# Fitting a minibinder to a helical site on a DUF4325 protein

A cysteine lay at the center of this binding site, with a tyrosine and a histidine to one side and a stretch of leucine, alanine and valine to the other. The target was a DUF4325 domain-containing protein from Methanosarcina, possibly a single domain of it, and the binder was a 67-residue, three-helix miniprotein. All structures and binding outcomes described here came from computation, and none was measured.

Target sequence: MGILTEERVKINVFETVGENCCVAACDGQKVYDIITAALCEDKKIEVSFADVNELTPAFLNSAIGQLYGCFPAEQIESSLLFTDISEEDEIILKRVIERAKTYFEHAYLCRKALKDVLGGEEDA

Starting binder: GLSEKEIEKIRKMLEEMIDDMFPDKGKEIYEEIKKFKDEGKLTKEDLAAILLRLMKIMTEAYEEAFR

Folding the sequences together gives this model.
């Protein structure tokens, strides 16, 4: 442990989006794609909001909320660090994350039940 | 096929999910599930249709929260 160099991918949101208003879901998708690539390689990620003047729930859900549909919450939360975010935007981000976790858990339960109903695996 | 015990487990999961997520929007689905139970037969096709409709309602509510 003491000899391992922490591999950390730094994502500057302003540079990734190409502007200081982060309002569109399609721009959030750009950030999401970089994060998912890093998570698949078991890397730590820093997501910096430096120079971002406007963040919306739509952008944050596309960039961050979607992760909870593809990765365990424990991996996301241990691997991602958010920096240069205002207190107001952090409240929005936390609400987006909470809603995403609830949605994906319920969606998973429904898909599992549907699979069982329609003839999923017969293990028993 | 699904046993009556497995169908009842899915029904209870749906009722809890509707009460938890959609107290106002899930009422019609909740009453539909109850109606099937009271009439004595909830087929696997009926359950699949209910699950698909609930998933659509959940997705629409989730997407609307970010508009």
């Amino acid at each position: 442990m003491g000899i391992l160099t922490e591999e950390r991918v730094k994502i500057n949101v302003f540079e990734t989006v190409g502007e200081n208003c982060c309002v569109a879901a399609c721009d959030g998708q750009k950030v999401y794609d970089i994060i998912t690539a890093a998570l698949c390689e078991d890397k730590k990620i820093e997501v910096s909001f430096a120079d971002v003047n406007e963040l919306t729930p739509a952008f944050l859900n596309s960039a961050i909320g979607q992760l909870y549909g593809c990765f365990p919450a424990e991996q996301i939360e241990s691997s991602l660090l958010f920096t240069d975010i205002s207190e107001e935007d952090e409240i929005i981000l936390k609400r987006v994350i909470e809603r995403a976790k609830t949605y994906f858990e319920h969606a998973y339960l429904c898909r599992k039940a549907l699979k069982d109903v329609l003839g999923g695996e017969e293990d028993a | 096929g699904l046993s009556e015990k497995e169908i009842e487990k899915i029904r209870k999961m749906l009722e809890e999910m509707i009460d938890d997520m959609f107290p106002d929007k899930g009422k019609e689905i909740y009453e539909e599930i109850k109606k099937f139970k009271d009439e004595g037969k909830l087929t696997k096709e009926d359950l699949a249709a209910i699950l698909l409709r609930l998933m659509k309602i959940m997705t629409e509510a989730y997407e609307e929260a970010f508009r």

In the starting model, the binder's third helix made most of the contacts. Its Leu51, Leu54, Met55 and Met58 surrounded target Cys110, its Tyr62 lay against target Ala100 and Tyr103, and its Phe66 rested on target Pro57, Asn61, Val96 and Arg99. Each candidate was made from, and compared with, the best design so far, called the parent sequence.

## 1. Ile10Val and Phe66Asn

The predicted effect of Ile10Val with Phe66Asn on binding was neutral. In the first helix, the smaller valine still grazed target Ala113 but no longer reached Val117. Near the binder's C-terminus, Asn66 kept contact with target Asn61, hydrogen-bonded to Arg99 and made a backbone hydrogen bond with Ala58. These polar contacts may have offset the lost aromatic packing. Neither mutation was kept.

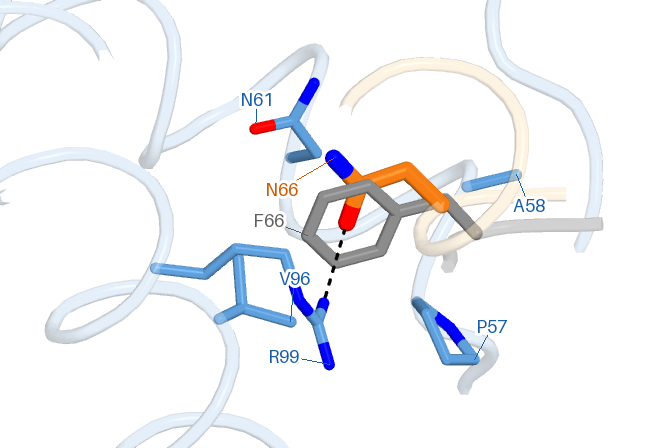
Phe66Asn, with the old side chain in gray, the new one in orange, and target Pro57, Ala58, Asn61, Val96 and Arg99 in blue. Dashes in these pictures mark polar contacts in a single prediction; some don't hold up in repeat predictions, and the text doesn't count them.

## 2. Leu51Met and Phe66Val

With Leu51Met and Phe66Val, the modelled association seemed to deteriorate, and the pair was dropped. Binder Leu51 had fitted against target Cys110, Ala113 and Leu114, and valine offered less reach than Phe66. No reliable pose emerged, so neither the new contacts nor the responsible mutation could be identified.

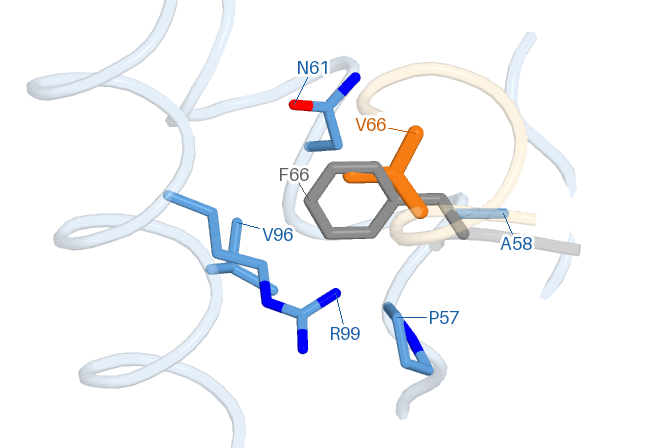
Phe66Val beside target Pro57, Ala58, Asn61, Val96 and Arg99.

## 3. Leu2Met

Versus the parent sequence, Leu2Met was predicted to be about as good a binder. In the binder's N-terminal loop, leucine had only brushed target Asp116 and Val117, whereas the flexible methionine settled against both. The closer contact brought no clear benefit, and leucine stayed.

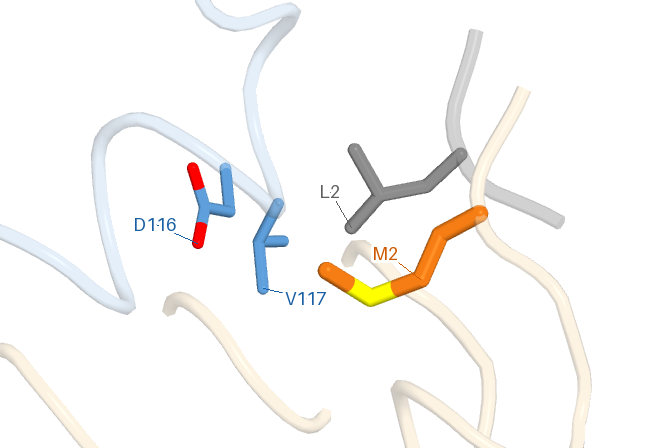
Leu2Met next to target Asp116 and Val117.

## 4. Thr59Lys and Ala65Glu

For the candidate carrying Thr59Lys and Ala65Glu, the interface was computed to bind better. Both positions lay in the binder's third helix. Lys59 still leaned on target Tyr103 but lacked the threonine's hydrogen bond to it, and binder Ala48 lost contact with target Leu118.

Where Ala65 had scarcely reached target Arg99, Glu65 formed salt bridges with Arg95 and Arg99. Placing an acid beside these arginines was the likeliest source of the gain, although neither mutation was tested alone. Both entered the parent sequence.

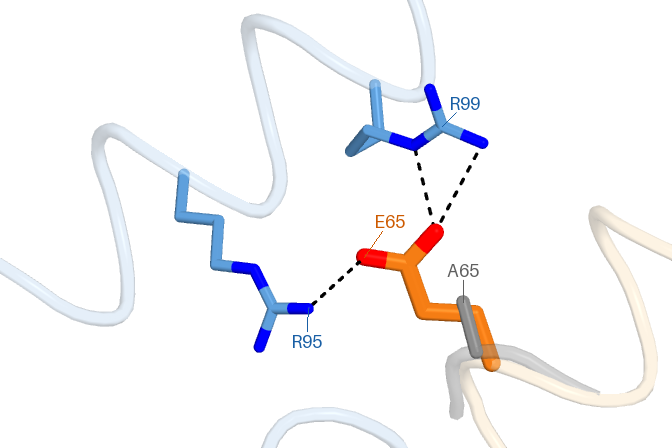
Ala65Glu with target Arg95 and Arg99.

## 5. Leu51Trp

Given Leu51Trp, the binder was expected to hold the target much less strongly, and the mutation was discarded. Leucine had occupied the middle of the interface, against target Cys110, Ala113 and Leu114. The candidate had no dependable pose, plausibly because the large, rigid indole could not fit between the helices.

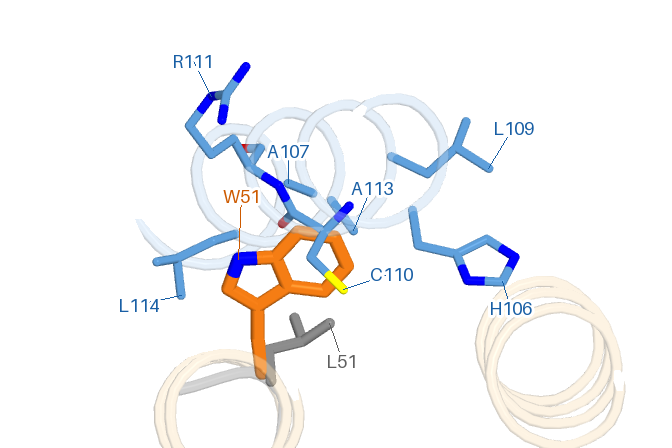
Leu51Trp laid onto the earlier design's pose, among target residues including Cys110, Ala113 and Leu114.

## 6. Phe22Tyr

Against the target, Phe22Tyr performed better than the parent sequence in the prediction, and it was carried forward. Phe22, in the loop after the binder's first helix, had made no consistent target contact, while tyrosine lightly touched His106. The added hydroxyl may have suited this polar neighbor, though so faint a contact explained the gain only partly.

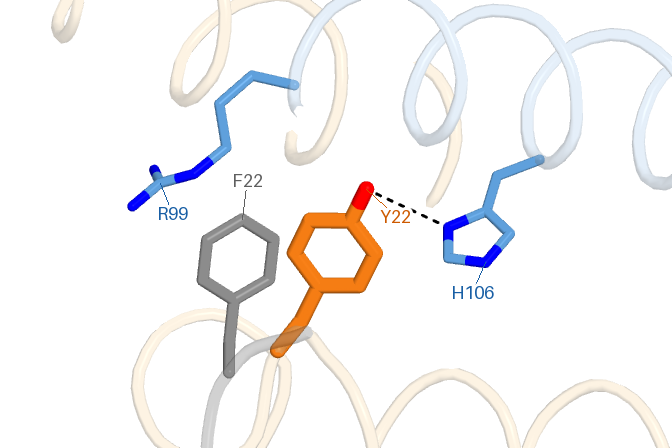
Phe22Tyr near target Arg99 and His106.

## 7. Leu2Phe

The computed effect of Leu2Phe on binding was detrimental, so leucine remained. In this parent sequence, binder Leu2 lay against target Asp116 and Val117. Phenylalanine kept Val117 and gained a backbone hydrogen bond to Glu121, but left Asp116. Since methionine had been tolerated, this edge seemed to suit a flexible chain better than a ring.

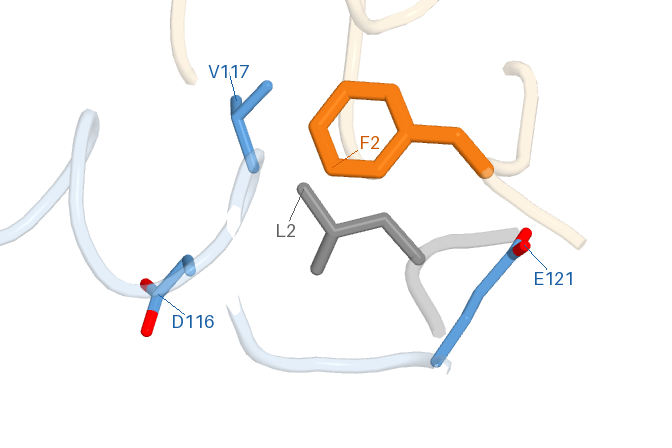
Leu2Phe with target Asp116, Val117 and Glu121.

## 8. Glu6Asn

With Glu6Asn, the predicted association seemed to hold. Glu6, early in the binder's first helix, had no lasting target contact, and asparagine only skimmed target Glu122. Removing a negative charge near the target's acidic tail offered no evident advantage, and the mutation was not adopted.

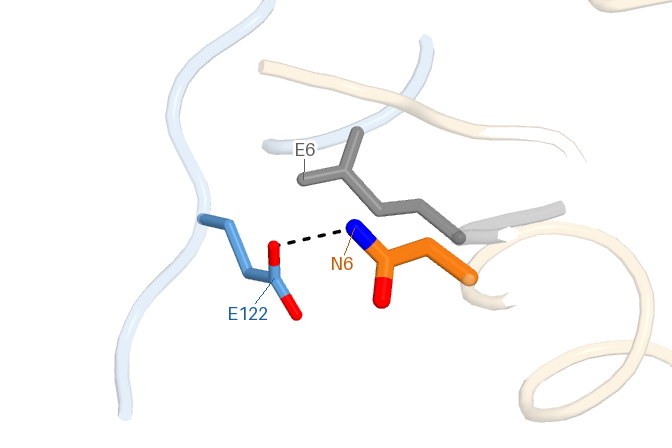
Glu6Asn near target Glu122.

## 9. Leu14Arg and Glu45Gln

Versus the parent sequence, the candidate with Leu14Arg and Glu45Gln was predicted to be a far weaker binder, and it was set aside. Binder Glu45 had sat near the like charge of target Glu121, a repulsion that glutamine should have eased. Binder Leu14 had no regular target contact and may have supported the binder's own core, where arginine would be costly. Without a trustworthy pose or separate tests, that remained conjecture.

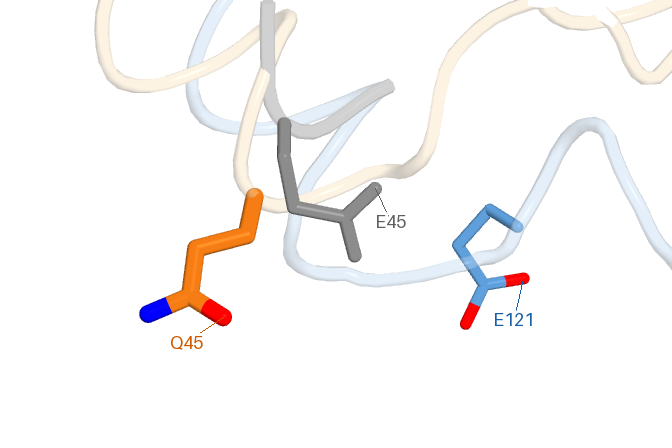
Glu45Gln beside target Glu121.

## 10. Glu28Arg

For Glu28Arg, the interface was modelled as binding worse, and glutamate was retained. This charge reversal lay in the binder's second helix, where neither side chain made steady contact with the target. The contacts did not explain the loss.

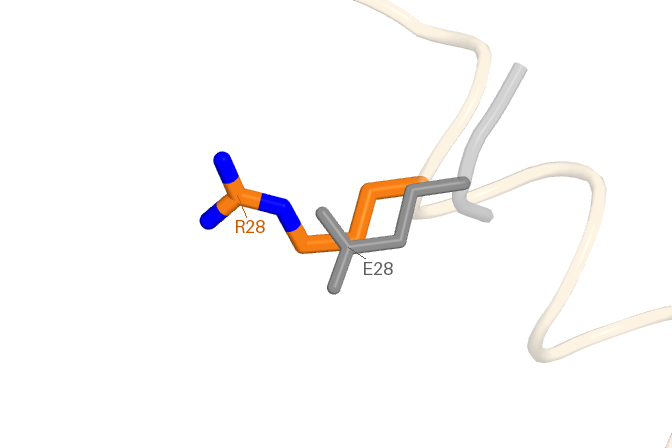
Glu28Arg, with no target residue close enough to be drawn.

## 11. Met58Ile

Given Met58Ile, the binder was expected to bind more strongly, and this candidate became the parent sequence. Methionine had spanned target Tyr103, His106 and Cys110, and isoleucine kept the first two while exchanging Cys110 for Ala107.

Around it, binder Met21 and Tyr22 gained packing on Tyr103, and Leu54 on Cys110, while Lys59 left Tyr103 and Tyr62 left target Arg99. The shorter, branched side chain apparently let its neighbors close around the target's tyrosine.

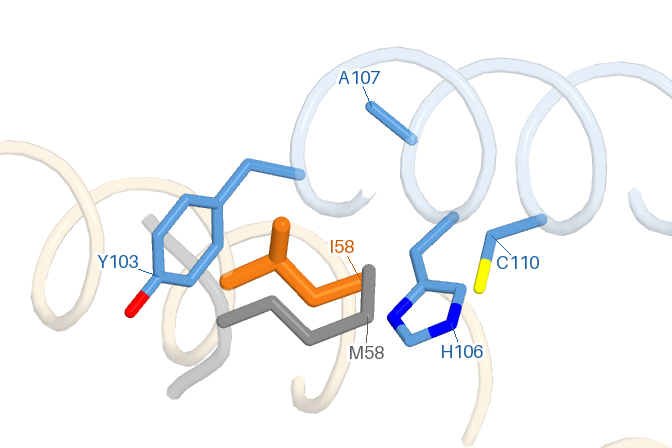
Met58Ile among target Tyr103, His106, Ala107 and Cys110.

## 12. Glu6Asn and Met13Leu

Against the target, Glu6Asn with Met13Leu was predicted to perform far worse than the parent sequence. Binder position 6 stayed clear of the target, and Leu13 rested on target Leu109 as methionine had. The losses appeared elsewhere, as binder Leu2 left Asp116 and both Met21 and Tyr22 left Tyr103. This comparison could not separate the mutations, and neither was kept.

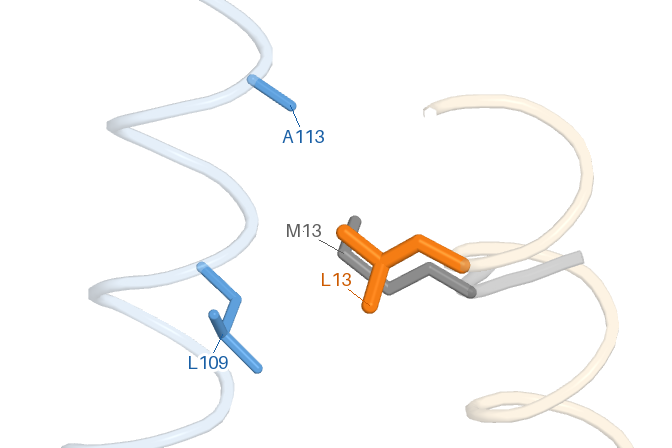
Met13Leu next to target Leu109 and Ala113.

## 13. Glu6Asn and Asp20Ala

The modelled effect of Glu6Asn with Asp20Ala was detrimental, and the pair was rejected. Neither first-helix position held a steady target contact before or after. Even so, binder Met21 lost target Thr102 and Tyr103, and Tyr22 also lost Tyr103, suggesting an indirect effect on how the end of that helix was seated.

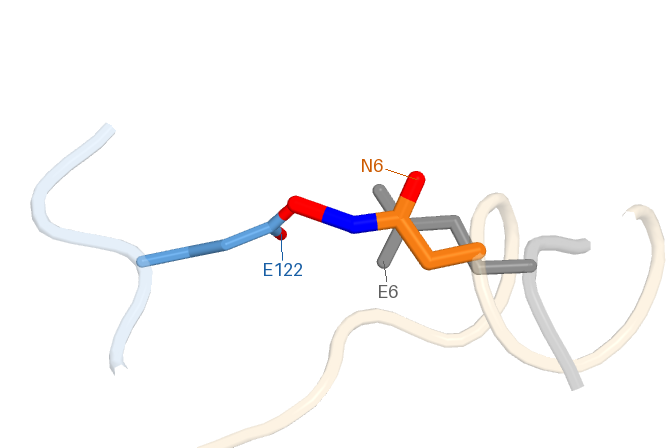
Glu6Asn near target Glu122.

## 14. Glu6Asn

With Glu6Asn alone, the computed association seemed to deteriorate sharply, so Glu6 stayed. Neither side chain engaged the target, yet the same Asp116 and Tyr103 contacts disappeared as in candidate 12, whose decline therefore need not have come from Met13Leu.

This mutation had been neutral before Met58Ile was adopted, a reminder that tolerance in one parent sequence may not transfer to the next. Asparagine's weaker preference for helices could have mattered, but the local contacts gave no explanation.

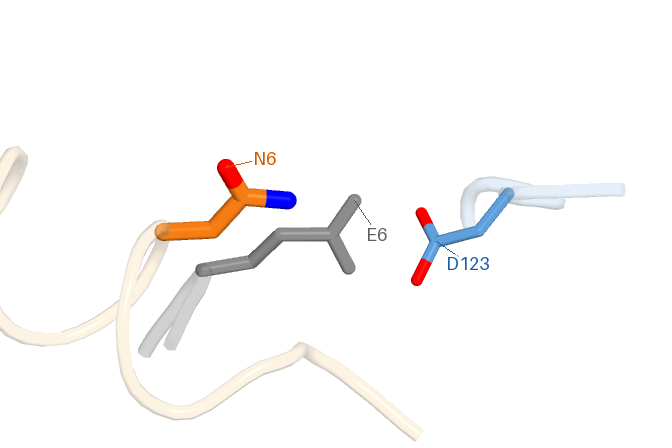
Glu6Asn near target Asp123.

## 15. Ile58Tyr and Ala61Arg

Versus the parent sequence, the candidate with Ile58Tyr and Ala61Arg was predicted to be the weaker binder and was not kept. Tyr58 hydrogen-bonded to target His106 and still lay on Tyr103, but lost Ala107. Arg61 gave up alanine's contact with Tyr103.

The pose shifted, bringing binder Leu2 and Glu6 onto target Lys112, the latter through a salt bridge, while Leu2 left Val117 and Met17 left Leu109 and Cys110. The added bulk probably displaced the binder, and the new polar contacts did not appear to compensate.

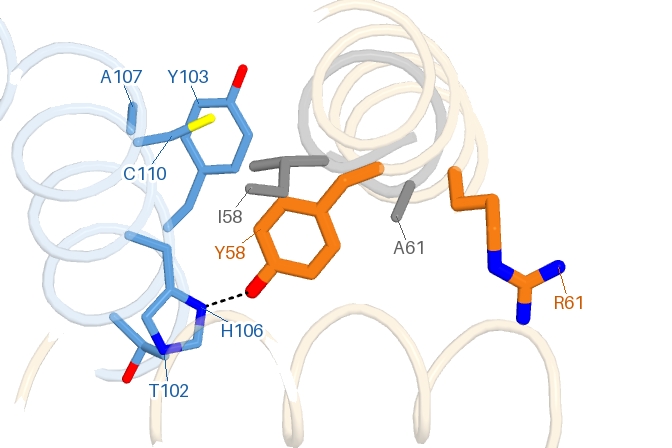
Ile58Tyr and Ala61Arg with target Thr102, Tyr103, His106, Ala107 and Cys110.

## 16. Leu47Phe

For Leu47Phe, the interface was computed to bind far worse, and leucine was retained. Both side chains met target Val117 from the binder's third helix, and binder Lys44 now joined in. Farther away, however, Met17 lost target Leu109, and Met21 and Tyr22 lost Tyr103. The larger ring may have wedged one end of the interface and loosened the other.

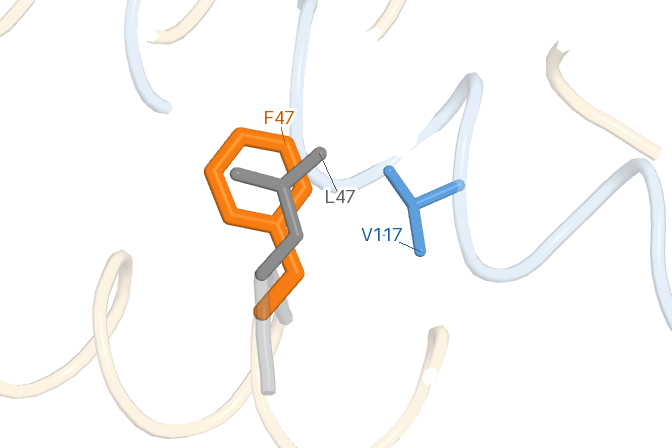
Leu47Phe against target Val117.

## 17. Pro23Gly and Leu54Tyr

Given Pro23Gly and Leu54Tyr, the binder was expected to bind much less strongly, and both were dropped. Tyr54 kept leucine's contact with target Cys110 and added a hydrogen bond to His106, while loop position 23 remained off the target. Binder Lys44 gained Val117, but Ile10 lost Ala113, and Met21 lost Tyr103 and His106. Crowding by tyrosine or a floppier glycine loop could each have been responsible.

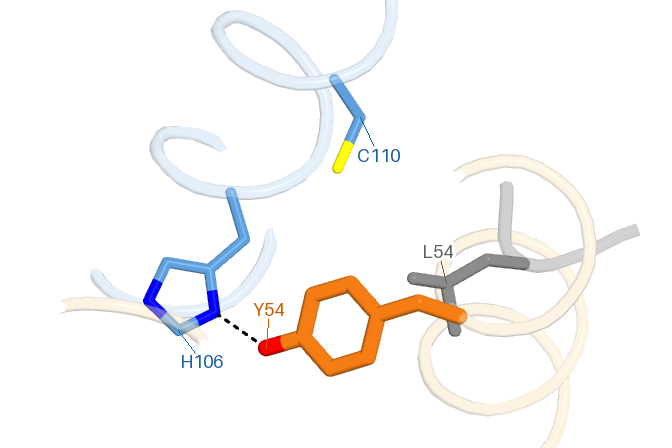
Leu54Tyr with target His106 and Cys110.

## 18. Gly1Met and Ala61Phe

Against the target, Gly1Met with Ala61Phe performed far worse than the parent sequence in the prediction, and neither was adopted. Met1 lost glycine's backbone hydrogen bond with target Gly120 and only grazed Glu121. Phe61 left target Tyr103 and just reached Arg99, while binder Met21 and Tyr22 also lost Tyr103 and Ile58 lost Ala107. As in candidate 15, position 61 seemed short of room, although it was never changed alone.

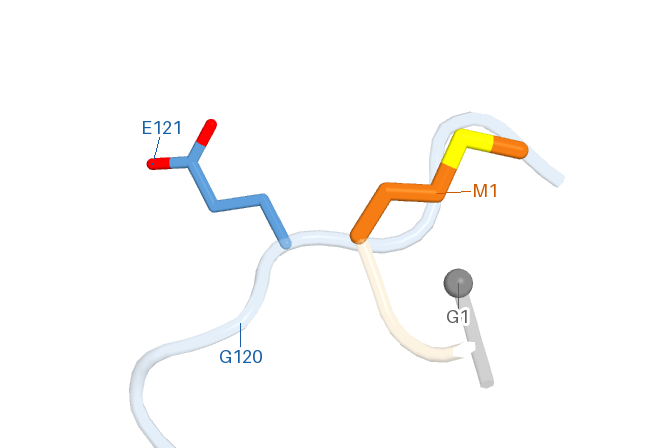
Gly1Met beside target Gly120 and Glu121.

## What the target asks of a binder

The best design overall was candidate 11, which carried Phe22Tyr, Met58Ile, Thr59Lys and Ala65Glu. It was predicted to bind far better than the starting design, with a confidently modelled interface.

Final binder: GLSEKEIEKIRKMLEEMIDDMYPDKGKEIYEEIKKFKDEGKLTKEDLAAILLRLMKIIKEAYEEEFR

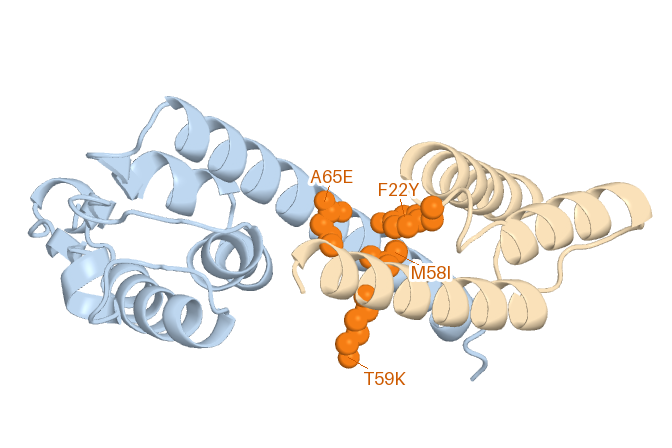
The final complex, with the target in pale blue, the binder in pale orange, and side chains that differ from the start as orange spheres.

The predictions favored medium-sized aliphatic side chains along the target's hydrophobic stretch. Binder Leu51, Leu54, Met55 and Met17 enclosed Cys110, with Leu52 on Leu114, Met13 on Leu109, and Leu2 and Leu47 on Val117.

Around target Tyr103, they favored a close-fitting cluster of compact Ile58, small Ala61, Met21 and Tyr62, plus Tyr22, which hydrogen-bonded to His106 in the final model. Beyond it, they favored an acid at binder position 65, facing target Arg99 and introduced together with Lys59. Phe66 covered the neighboring Pro57 and Val96, though asparagine was tolerated there in one paired change.

The predictions disfavored new aromatic bulk at binder positions 2, 47 and 51 and, less certainly because those mutations came in pairs, at 54, 58 and 61. They also counseled against treating noncontacting residues such as Glu6 and Glu28 as free to change. The recurring warning sign was Met21 and Tyr22 slipping off Tyr103, and an extra hydrogen bond did not rescue candidates that lost packing elsewhere.